Substitutions in a minibinder against a bacterial DUF1428 protein

The starting design was a 75-residue minibinder that rested two helices against its target, a bacterial DUF1428 domain-containing protein. All structures and effects described here came from computational prediction, and none was confirmed by experiment.

Target sequence: MSYIDGFVIAVPTANRQKFIEHAKAGDGVFMDLGATRVVECWGDDVKDGKVTDFRRAVQAMDDETVAFSWIEWPDRATRDAAYAIMAEWMNNPEKADPRMNPETNPMPFDGKRLIFGGFAPLVDLGGGVQDKEA

Starting binder: SREEKAERYYAVFREAQKELRRRVEEAAEEYGLSDEELEALYNRELAGLVMDFLMYGGWYLDNGSDDDLRAYFFQ

Folding the sequences together gives this model.
Amino acid sequence: MSYIDGFVIAVPTANRQKFIEHAKAGDGVFMDLGATRVVECWGDDVKDGKVTDFRRAVQAMDDETVAFSWIEWPDRATRDAAYAIMAEWMNNPEKADPRMNPETNPMPFDGKRLIFGGFAPLVDLGGGVQDKEA
Amino acid sequence: SREEKAERYYAVFREAQKELRRRVEEAAEEYGLSDEELEALYNRELAGLVMDFLMYGGWYLDNGSDDDLRAYFFQ
Repeated sequence: MSYIDGFVIAVPTANRQKFIEHAKAGDGVFMDLGATRVVECWGDDVKDGKVTDFRRAVQAMDDETVAFSWIEWPDRATRDAAYAIMAEWMNNPEKADPRMNPETNPMPFDGKRLIFGGFAPLVDLGGGVQDKEA
Repeated sequence: SREEKAERYYAVFREAQKELRRRVEEAAEEYGLSDEELEALYNRELAGLVMDFLMYGGWYLDNGSDDDLRAYFFQ
């Protein structure tokens, strides 16, 4: 069963190009570790909500754009193993992929406001061939 | 220096990972988890810890103090 990591990120609007460069490097590591697809989306038509919205979710400032991103994994076990490998790299930095090292791939946004989570697909129409459970 | 901050960053990760393992082991004993259930829980929690460090570290290395780093992860 496929598995999704989801991200919502407040990125300084002026850092759009730096964000693309940072994301390409980091997303390459996820792909090398077994992800099947990574998508990074730049906010285009993100509305202010009456109760909540994407901007409030990440405390986006006036000079920031919301990025909406996800990683598709073939299953949760592959996803969990990838993060365990990255933990090994943090324990042995000489063996780490430099694309995951904040010194060599600096982050062009405030990582403290990033939201991240894992999601199991419940409905997946048009994403593949006859693979639905039921 | 950035080199000293990077060393501190990785050392704090190691400490946080050990603490996470302890907390998961305590929960496993409390709730009667099997060894397999314990490892699954640990690996799920480890993914979150890794992401927190990756995201925080990029901002921290340029801006934060060593005390800020510990406060952020050990509350």

The binder's second helix made most of the contacts. Its Leu46, Ala47, Val50 and Phe53 followed the target helix bearing Tyr83, Ala87 and Met90, while its Met51 reached target Phe7 and Phe116 on the strands. From the first helix, Tyr10 and Phe13 covered target Met90, and Gln17 hydrogen-bonded to target Asn91. Each candidate was built from, and compared with, the parent sequence, meaning the best design up to that point.

R2M+L61F was expected to leave the complex about as strong as before. Binder Arg2 had only grazed target Pro102 and Glu103, and methionine merely brushed Glu103. At binder position 61, phenylalanine leaned on target Pro102 just as leucine had, so the larger side chain found no new partner. The starting design remained the parent.

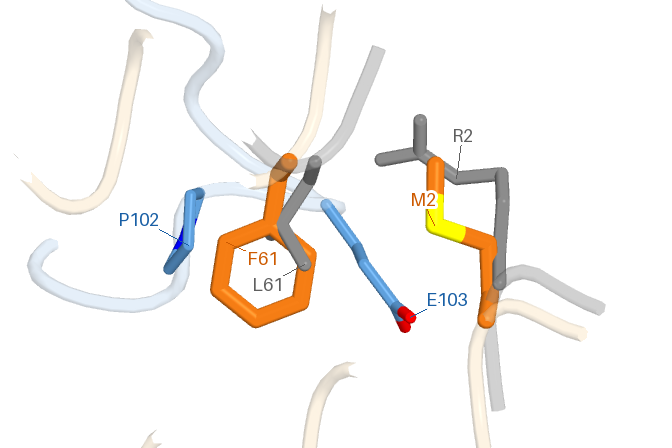
R2M and L61F near target Pro102 and Glu103, with old side chains in gray, new ones in orange and target residues in blue. Here and below, any dashes link polar atoms that lie close in one sampled model; the discussion ignores those that don't recur across predictions.

When A40G+M55A was assessed, it outperformed the parent sequence in the prediction. Binder Met55 had touched target Met107, Phe109, Gly111 and Leu114, whereas alanine kept only Met107 and Gly111. Meanwhile, binder Val50 gained target Met86 and Met90, and binder Met51 exchanged target Tyr83 for Leu114. A smaller residue may have let the helix settle more favorably, though binder Gly40, which just reached target Arg76, could also have contributed. Both substitutions were carried forward.

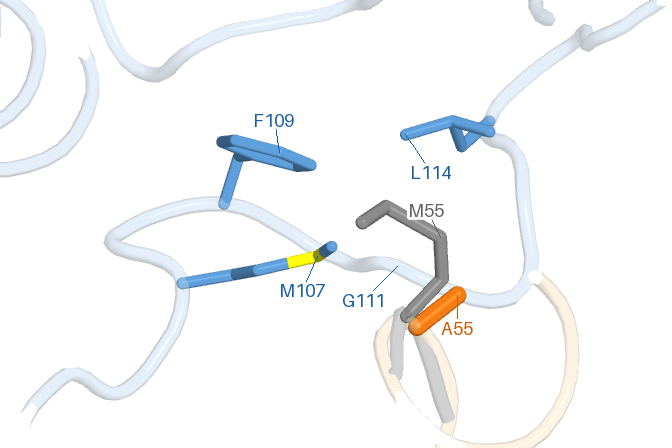
M55A beside target Met107, Phe109, Gly111 and Leu114.

F13I+L46H appeared detrimental to predicted binding and was dropped. Binder Ile13 held on to target Met90 but lost the phenylalanine's contact with Ala87. Binder His46 kept target Ala87 but lost the leucine's contact with Ala84. Those alanines offer small nonpolar surfaces, which a shorter side chain and a polar ring probably covered less well.

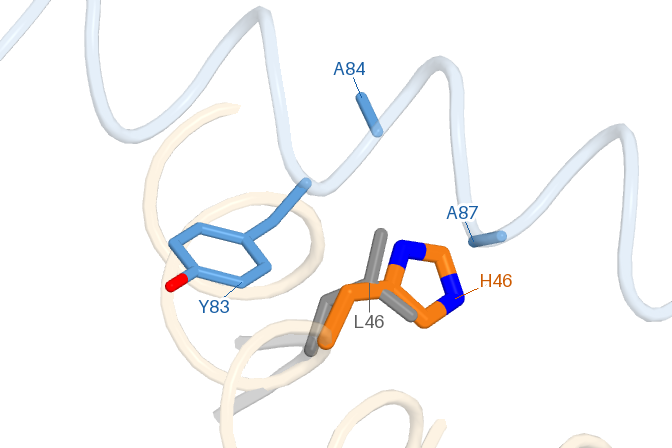
L46H beside target Tyr83, Ala84 and Ala87.

Modelled binding under A47T+A55L was impaired, so the parent stood. Binder Thr47 added target Arg79 to the existing Tyr83 contact, and binder Leu55 added target Leu114. However, the first helix lost contacts with the target loop from Asn101 to Glu103. Extra bulk at two close approaches may have shifted the binder, costing more elsewhere than it gained locally.

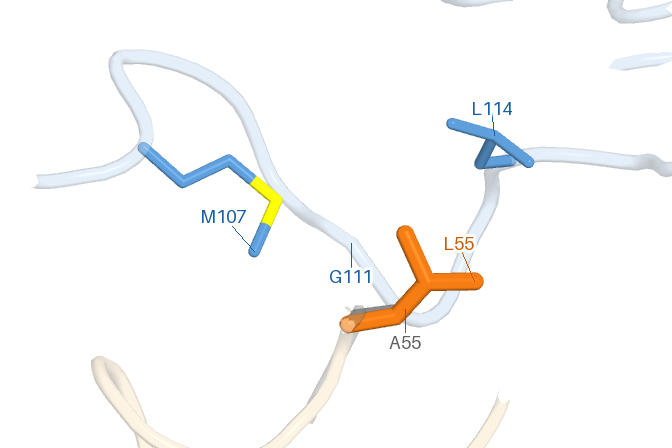
A55L with target Met107, Gly111 and Leu114.

For A55M+Q75N, predicted affinity was diminished versus the parent sequence, and neither substitution was kept. Binder position 75 had no stable target contact in either form, making position 55 the likelier cause. The restored methionine reached target Leu114 and Phe116 but left Met107, and binder Val50 lost target Met86. This supported the idea that position 55 suited a small side chain.

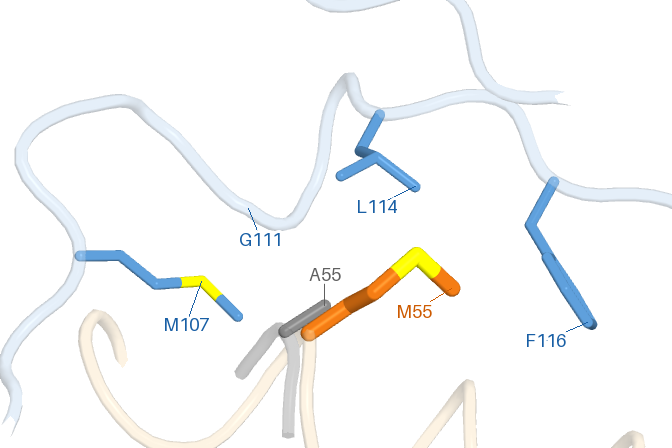
A55M among target Met107, Gly111, Leu114 and Phe116.

The binder bearing L54W+L61W was computed to perform much like the parent sequence. Binder Leu54 had lain against target Met90 and Met100; tryptophan kept Met100 and traded Met90 for Met107 and Leu114. Binder Trp61 retained the leucine's contacts with target Pro102 and Glu103. The flexible methionines around position 54 seemed able to accommodate a large ring, but with no net gain the parent was retained.

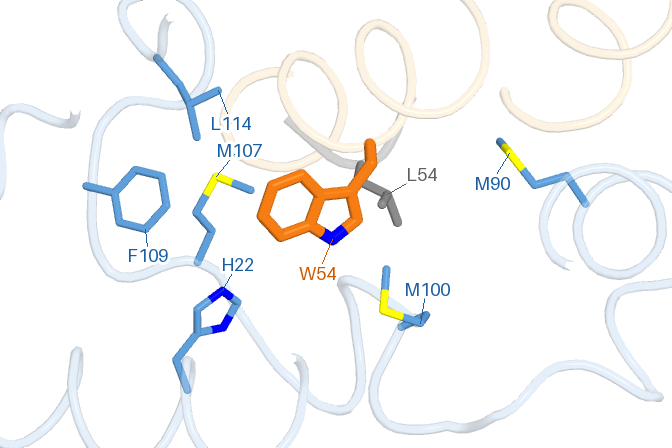
L54W amid target residues including Met90, Met100, Met107 and Leu114.

F53L+L54M was expected to weaken the complex greatly and was discarded. Binder Phe53 had bridged target Met90 and Pro102, but leucine reached only Met90. Binder Met54 kept the same partners as Leu54, target Met90 and Met100, while binder Val50 and Met51 lost target Met86 and Leu114, respectively. Losing an aromatic bridge between the target's helix and loop was a plausible cause, though the pairing left that unproven.

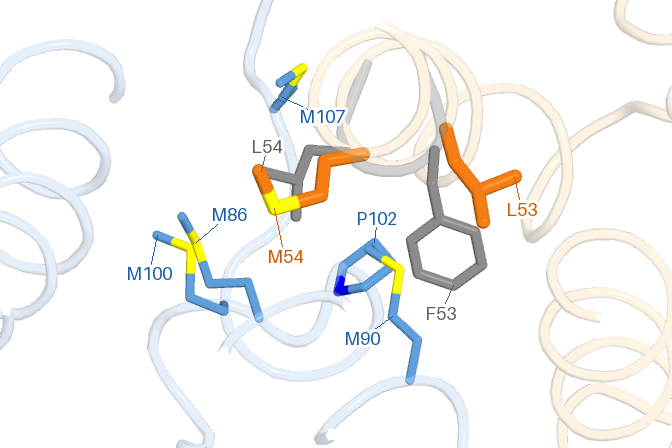
F53L and L54M with target Met86, Met90, Met100, Pro102 and Met107.

On assessment, V50L+G58S underperformed the parent sequence in the model and was set aside. Binder Val50 had nestled among target Tyr83, Met86, Ala87 and Met90, whereas leucine kept only Tyr83 and Met86. Binder Gly58 had scarcely met the target, and serine there gained a hydrogen bond to the backbone of target Met107. That bond apparently could not offset a poorer fit of the longer leucine.

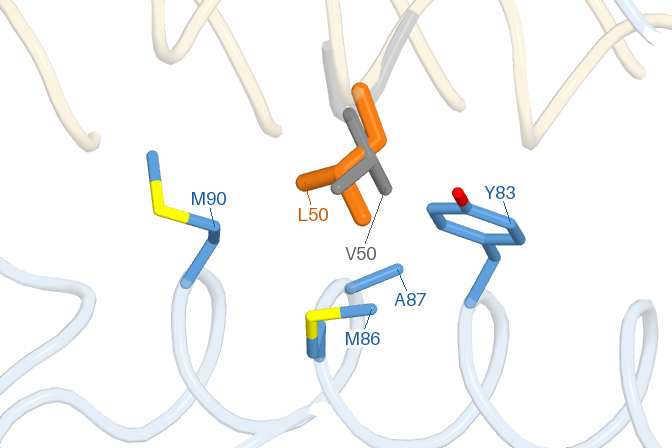
V50L against target Tyr83, Met86, Ala87 and Met90.

F13Q+Q17L appeared harmful to computed binding, leaving the parent in place. Binder Gln13 still touched target Met90 but lacked the phenylalanine's contact with Ala87. Binder Leu17 also met target Met90, at the price of the glutamine's hydrogen bond to Asn91. The pair put an amide on a nonpolar patch and removed one from a polar partner, and either change could have hurt.

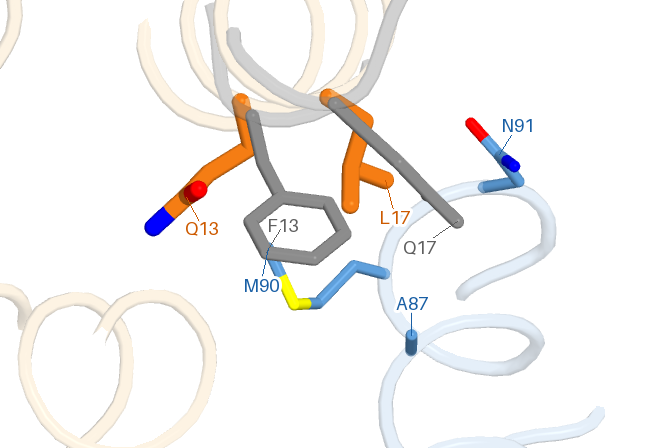
F13Q and Q17L near target Ala87, Met90 and Asn91.

Under L54M+A55M, binding was predicted to be impaired, and the candidate was dropped. Binder residue 54 exchanged target Met90 for Met86 while keeping Met100, and binder Met55 added target Leu114. The first helix again lost contacts along target Asn101 to Glu103. The result matched the earlier enlargements of Ala55, although Met54 may have shared responsibility.

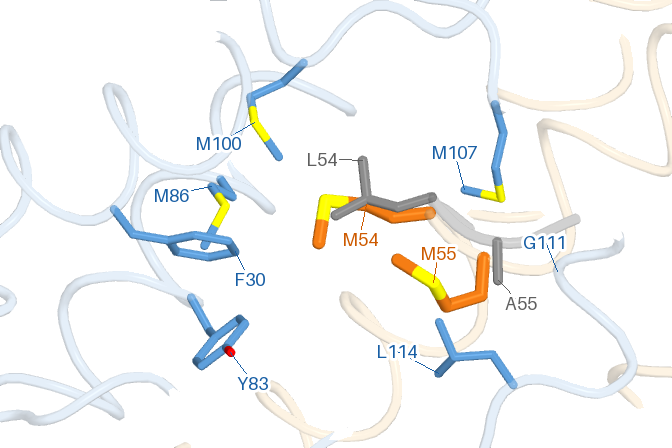
L54M and A55M with target residues including Met86, Met100, Met107 and Leu114.

With Y56F+G57Y, predicted affinity improved over the parent sequence. Binder Gly57 had hardly reached target Pro102, but tyrosine lay against Pro102 and Glu103 and hydrogen-bonded to the latter. Aromatic rings sit well on proline, so this looked like the main gain. Binder Phe56 kept the old tyrosine's contact with target Lys112, and its separate effect was unknown. Binder Arg2 also formed a salt bridge with target Glu103. This candidate became the parent.

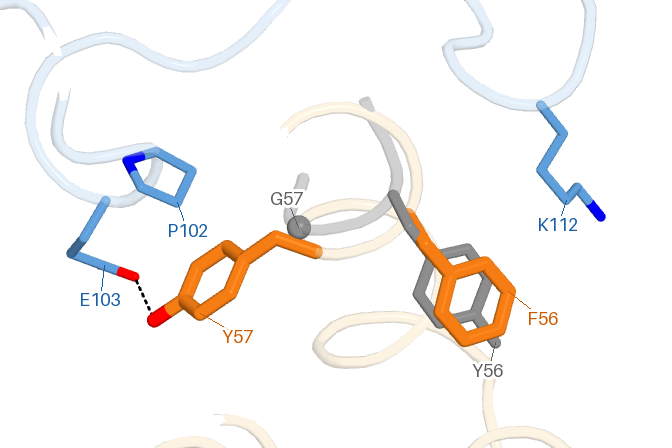
Y56F and G57Y beside target Pro102, Glu103 and Lys112.

The binder bearing D35P+N43A was predicted to outperform the parent sequence, and both substitutions were adopted. Binder position 35 made no lasting target contact before or after, and binder Ala43 touched target Asp80 as asparagine had. The contacts did not explain the gain. Alanine favors helices more than asparagine does, and proline can suit a helix's first turn, so an effect on the binder's own shape was possible.

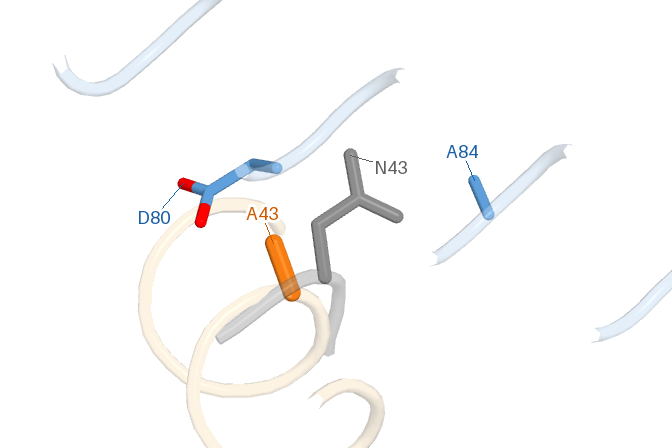
N43A next to target Asp80 and Ala84.

A47I+W59K was expected to weaken the complex and was not kept. Binder Ala47 had touched only target Tyr83; isoleucine added Arg79, Asp80 and Phe116. Yet binder Val50 lost target Tyr83 and binder Met51 lost target Phe7, suggesting that the branched side chain displaced its neighbors. Binder Trp59 had rested on target Lys112, whereas lysine made only glancing contact and brought a like charge.

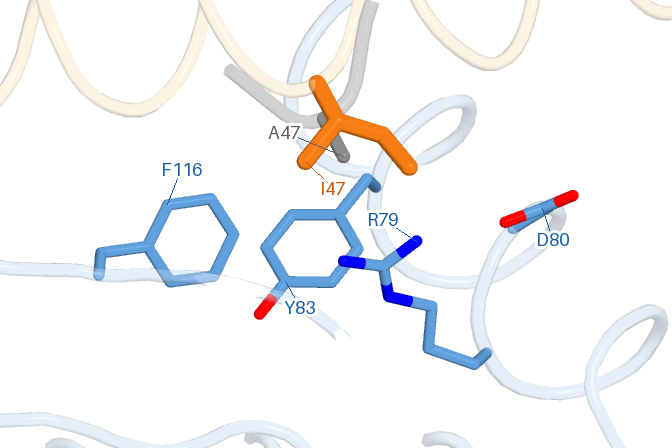
A47I among target Arg79, Asp80, Tyr83 and Phe116.

Assessed next, M51Y+F53L fell far below the parent sequence in predicted binding and was rejected. Binder Tyr51 kept the methionine's contacts with target Phe7 and Phe116 but exchanged Leu114 for Phe30. Binder Leu53 again lost target Pro102, and binder Arg2 lost its salt bridge. A rigid ring may have fitted poorly at position 51, but a second large drop involving F53L also pointed to the value of Phe53.

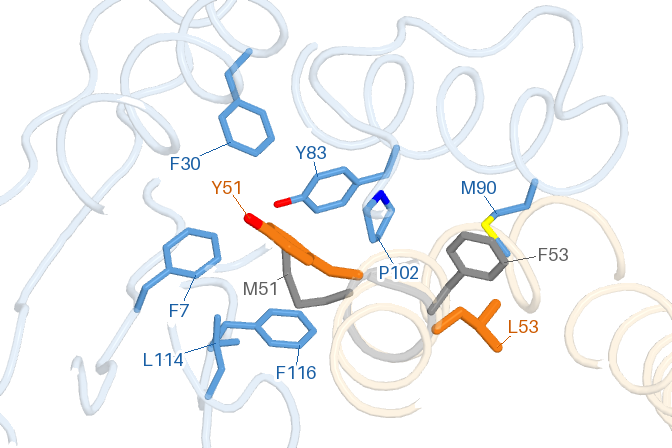
M51Y and F53L with target residues including Phe7, Phe30, Met90, Pro102 and Phe116.

G40V+M51Q appeared detrimental to modelled binding, so the parent was unchanged. Binder Gly40 had by now formed a backbone hydrogen bond to target Arg76, which vanished with valine. Binder Gln51 stayed against target Phe7 and Phe116, lost Leu114 and hydrogen-bonded to Tyr83. That bond may not have repaid the cost of moving an amide from water into a hydrophobic pocket.

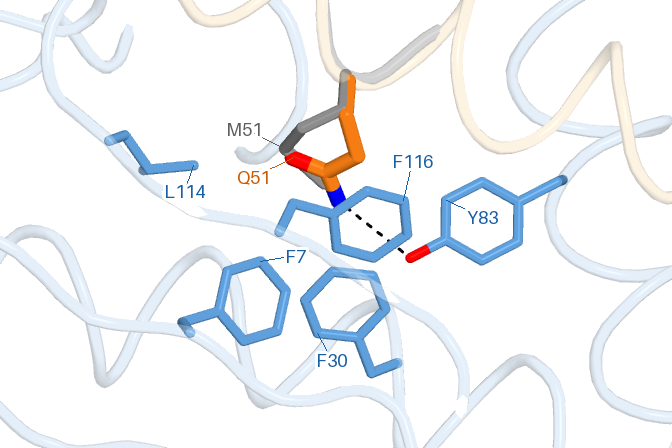
M51Q among target Phe7, Phe30, Tyr83, Leu114 and Phe116.

Computed binding under L54G+Y57V was impaired, and neither substitution was carried on. Glycine at binder position 54 gave up the leucine's contacts with target Met90 and Met100 and only skimmed Met107. Binder Val57 kept target Pro102 but lost the tyrosine's contact and hydrogen bond with Glu103. Both changes removed interface surface, and glycine may also have loosened the helix.

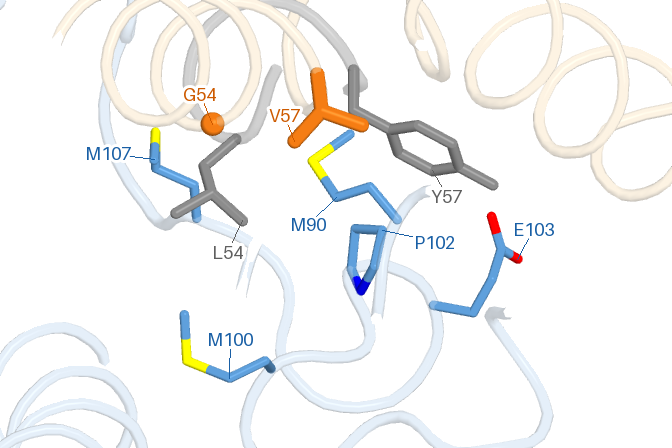
L54G and Y57V near target Met90, Met100, Pro102, Glu103 and Met107.

For Q17K+M51Q, expected affinity fell relative to the parent sequence, which was retained. Binder residue 17 exchanged its hydrogen bond to target Asn91 for a salt bridge with Glu88. Binder Gln51 again bonded to target Tyr83 and lost Leu114. Two setbacks with different companions suggested that glutamine suited this pocket poorly, although it was never tested alone.

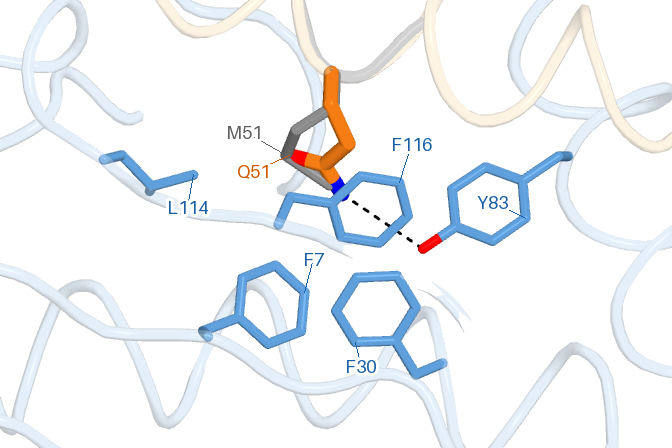
M51Q with target Phe7, Phe30, Tyr83, Leu114 and Phe116 around it.

The best design overall carried D35P+A40G+N43A+M55A+Y56F+G57Y. It was predicted to bind far better than the starting design, with a confidently modelled interface.

Final binder: SREEKAERYYAVFREAQKELRRRVEEAAEEYGLSPEELEGLYARELAGLVMDFLAFYGWYLDNGSDDDLRAYFFQ

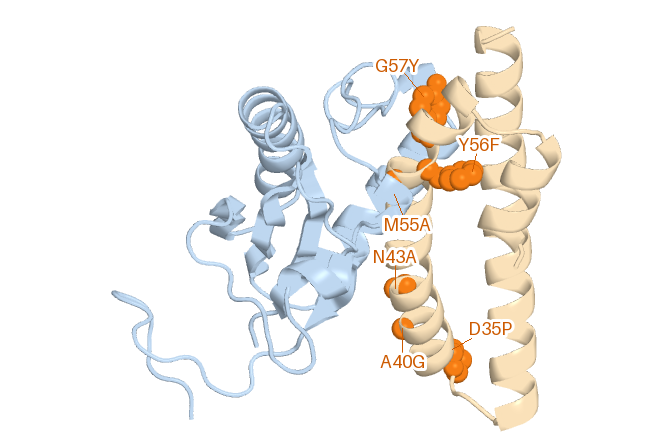
The final complex, with the target in pale blue, the binder in pale orange and side chains that differ from the start as orange spheres.

Taken together, the predictions favored a hydrophobic helical face with carefully matched side-chain sizes. Its core was binder Leu46 and a compact Val50 against the target helix, a flexible, nonpolar Met51 against target Phe7, Leu114 and Phe116, and an aromatic Phe53 spanning target Met90 and Pro102. Binder position 54 suited leucine and seemed to tolerate tryptophan, while positions 47 and 55 did best as alanine. Small residues at binder positions 40 and 43 also accompanied gains.

Around that core, the predictions favored binder Tyr10 and Phe13 over target Met90, binder Gln17 bonded to target Asn91, binder Tyr57 on target Pro102 and Glu103, and aromatic residues at binder positions 56 and 59 beside target Lys112. They argued against extra bulk at binder positions 47, 50 and 55, polar residues at 13, 46 and 51, and smaller side chains at 53, 54 and 57, even when a new contact appeared. Because substitutions always came in pairs, these preferences remained inferences, firmest where several candidates agreed.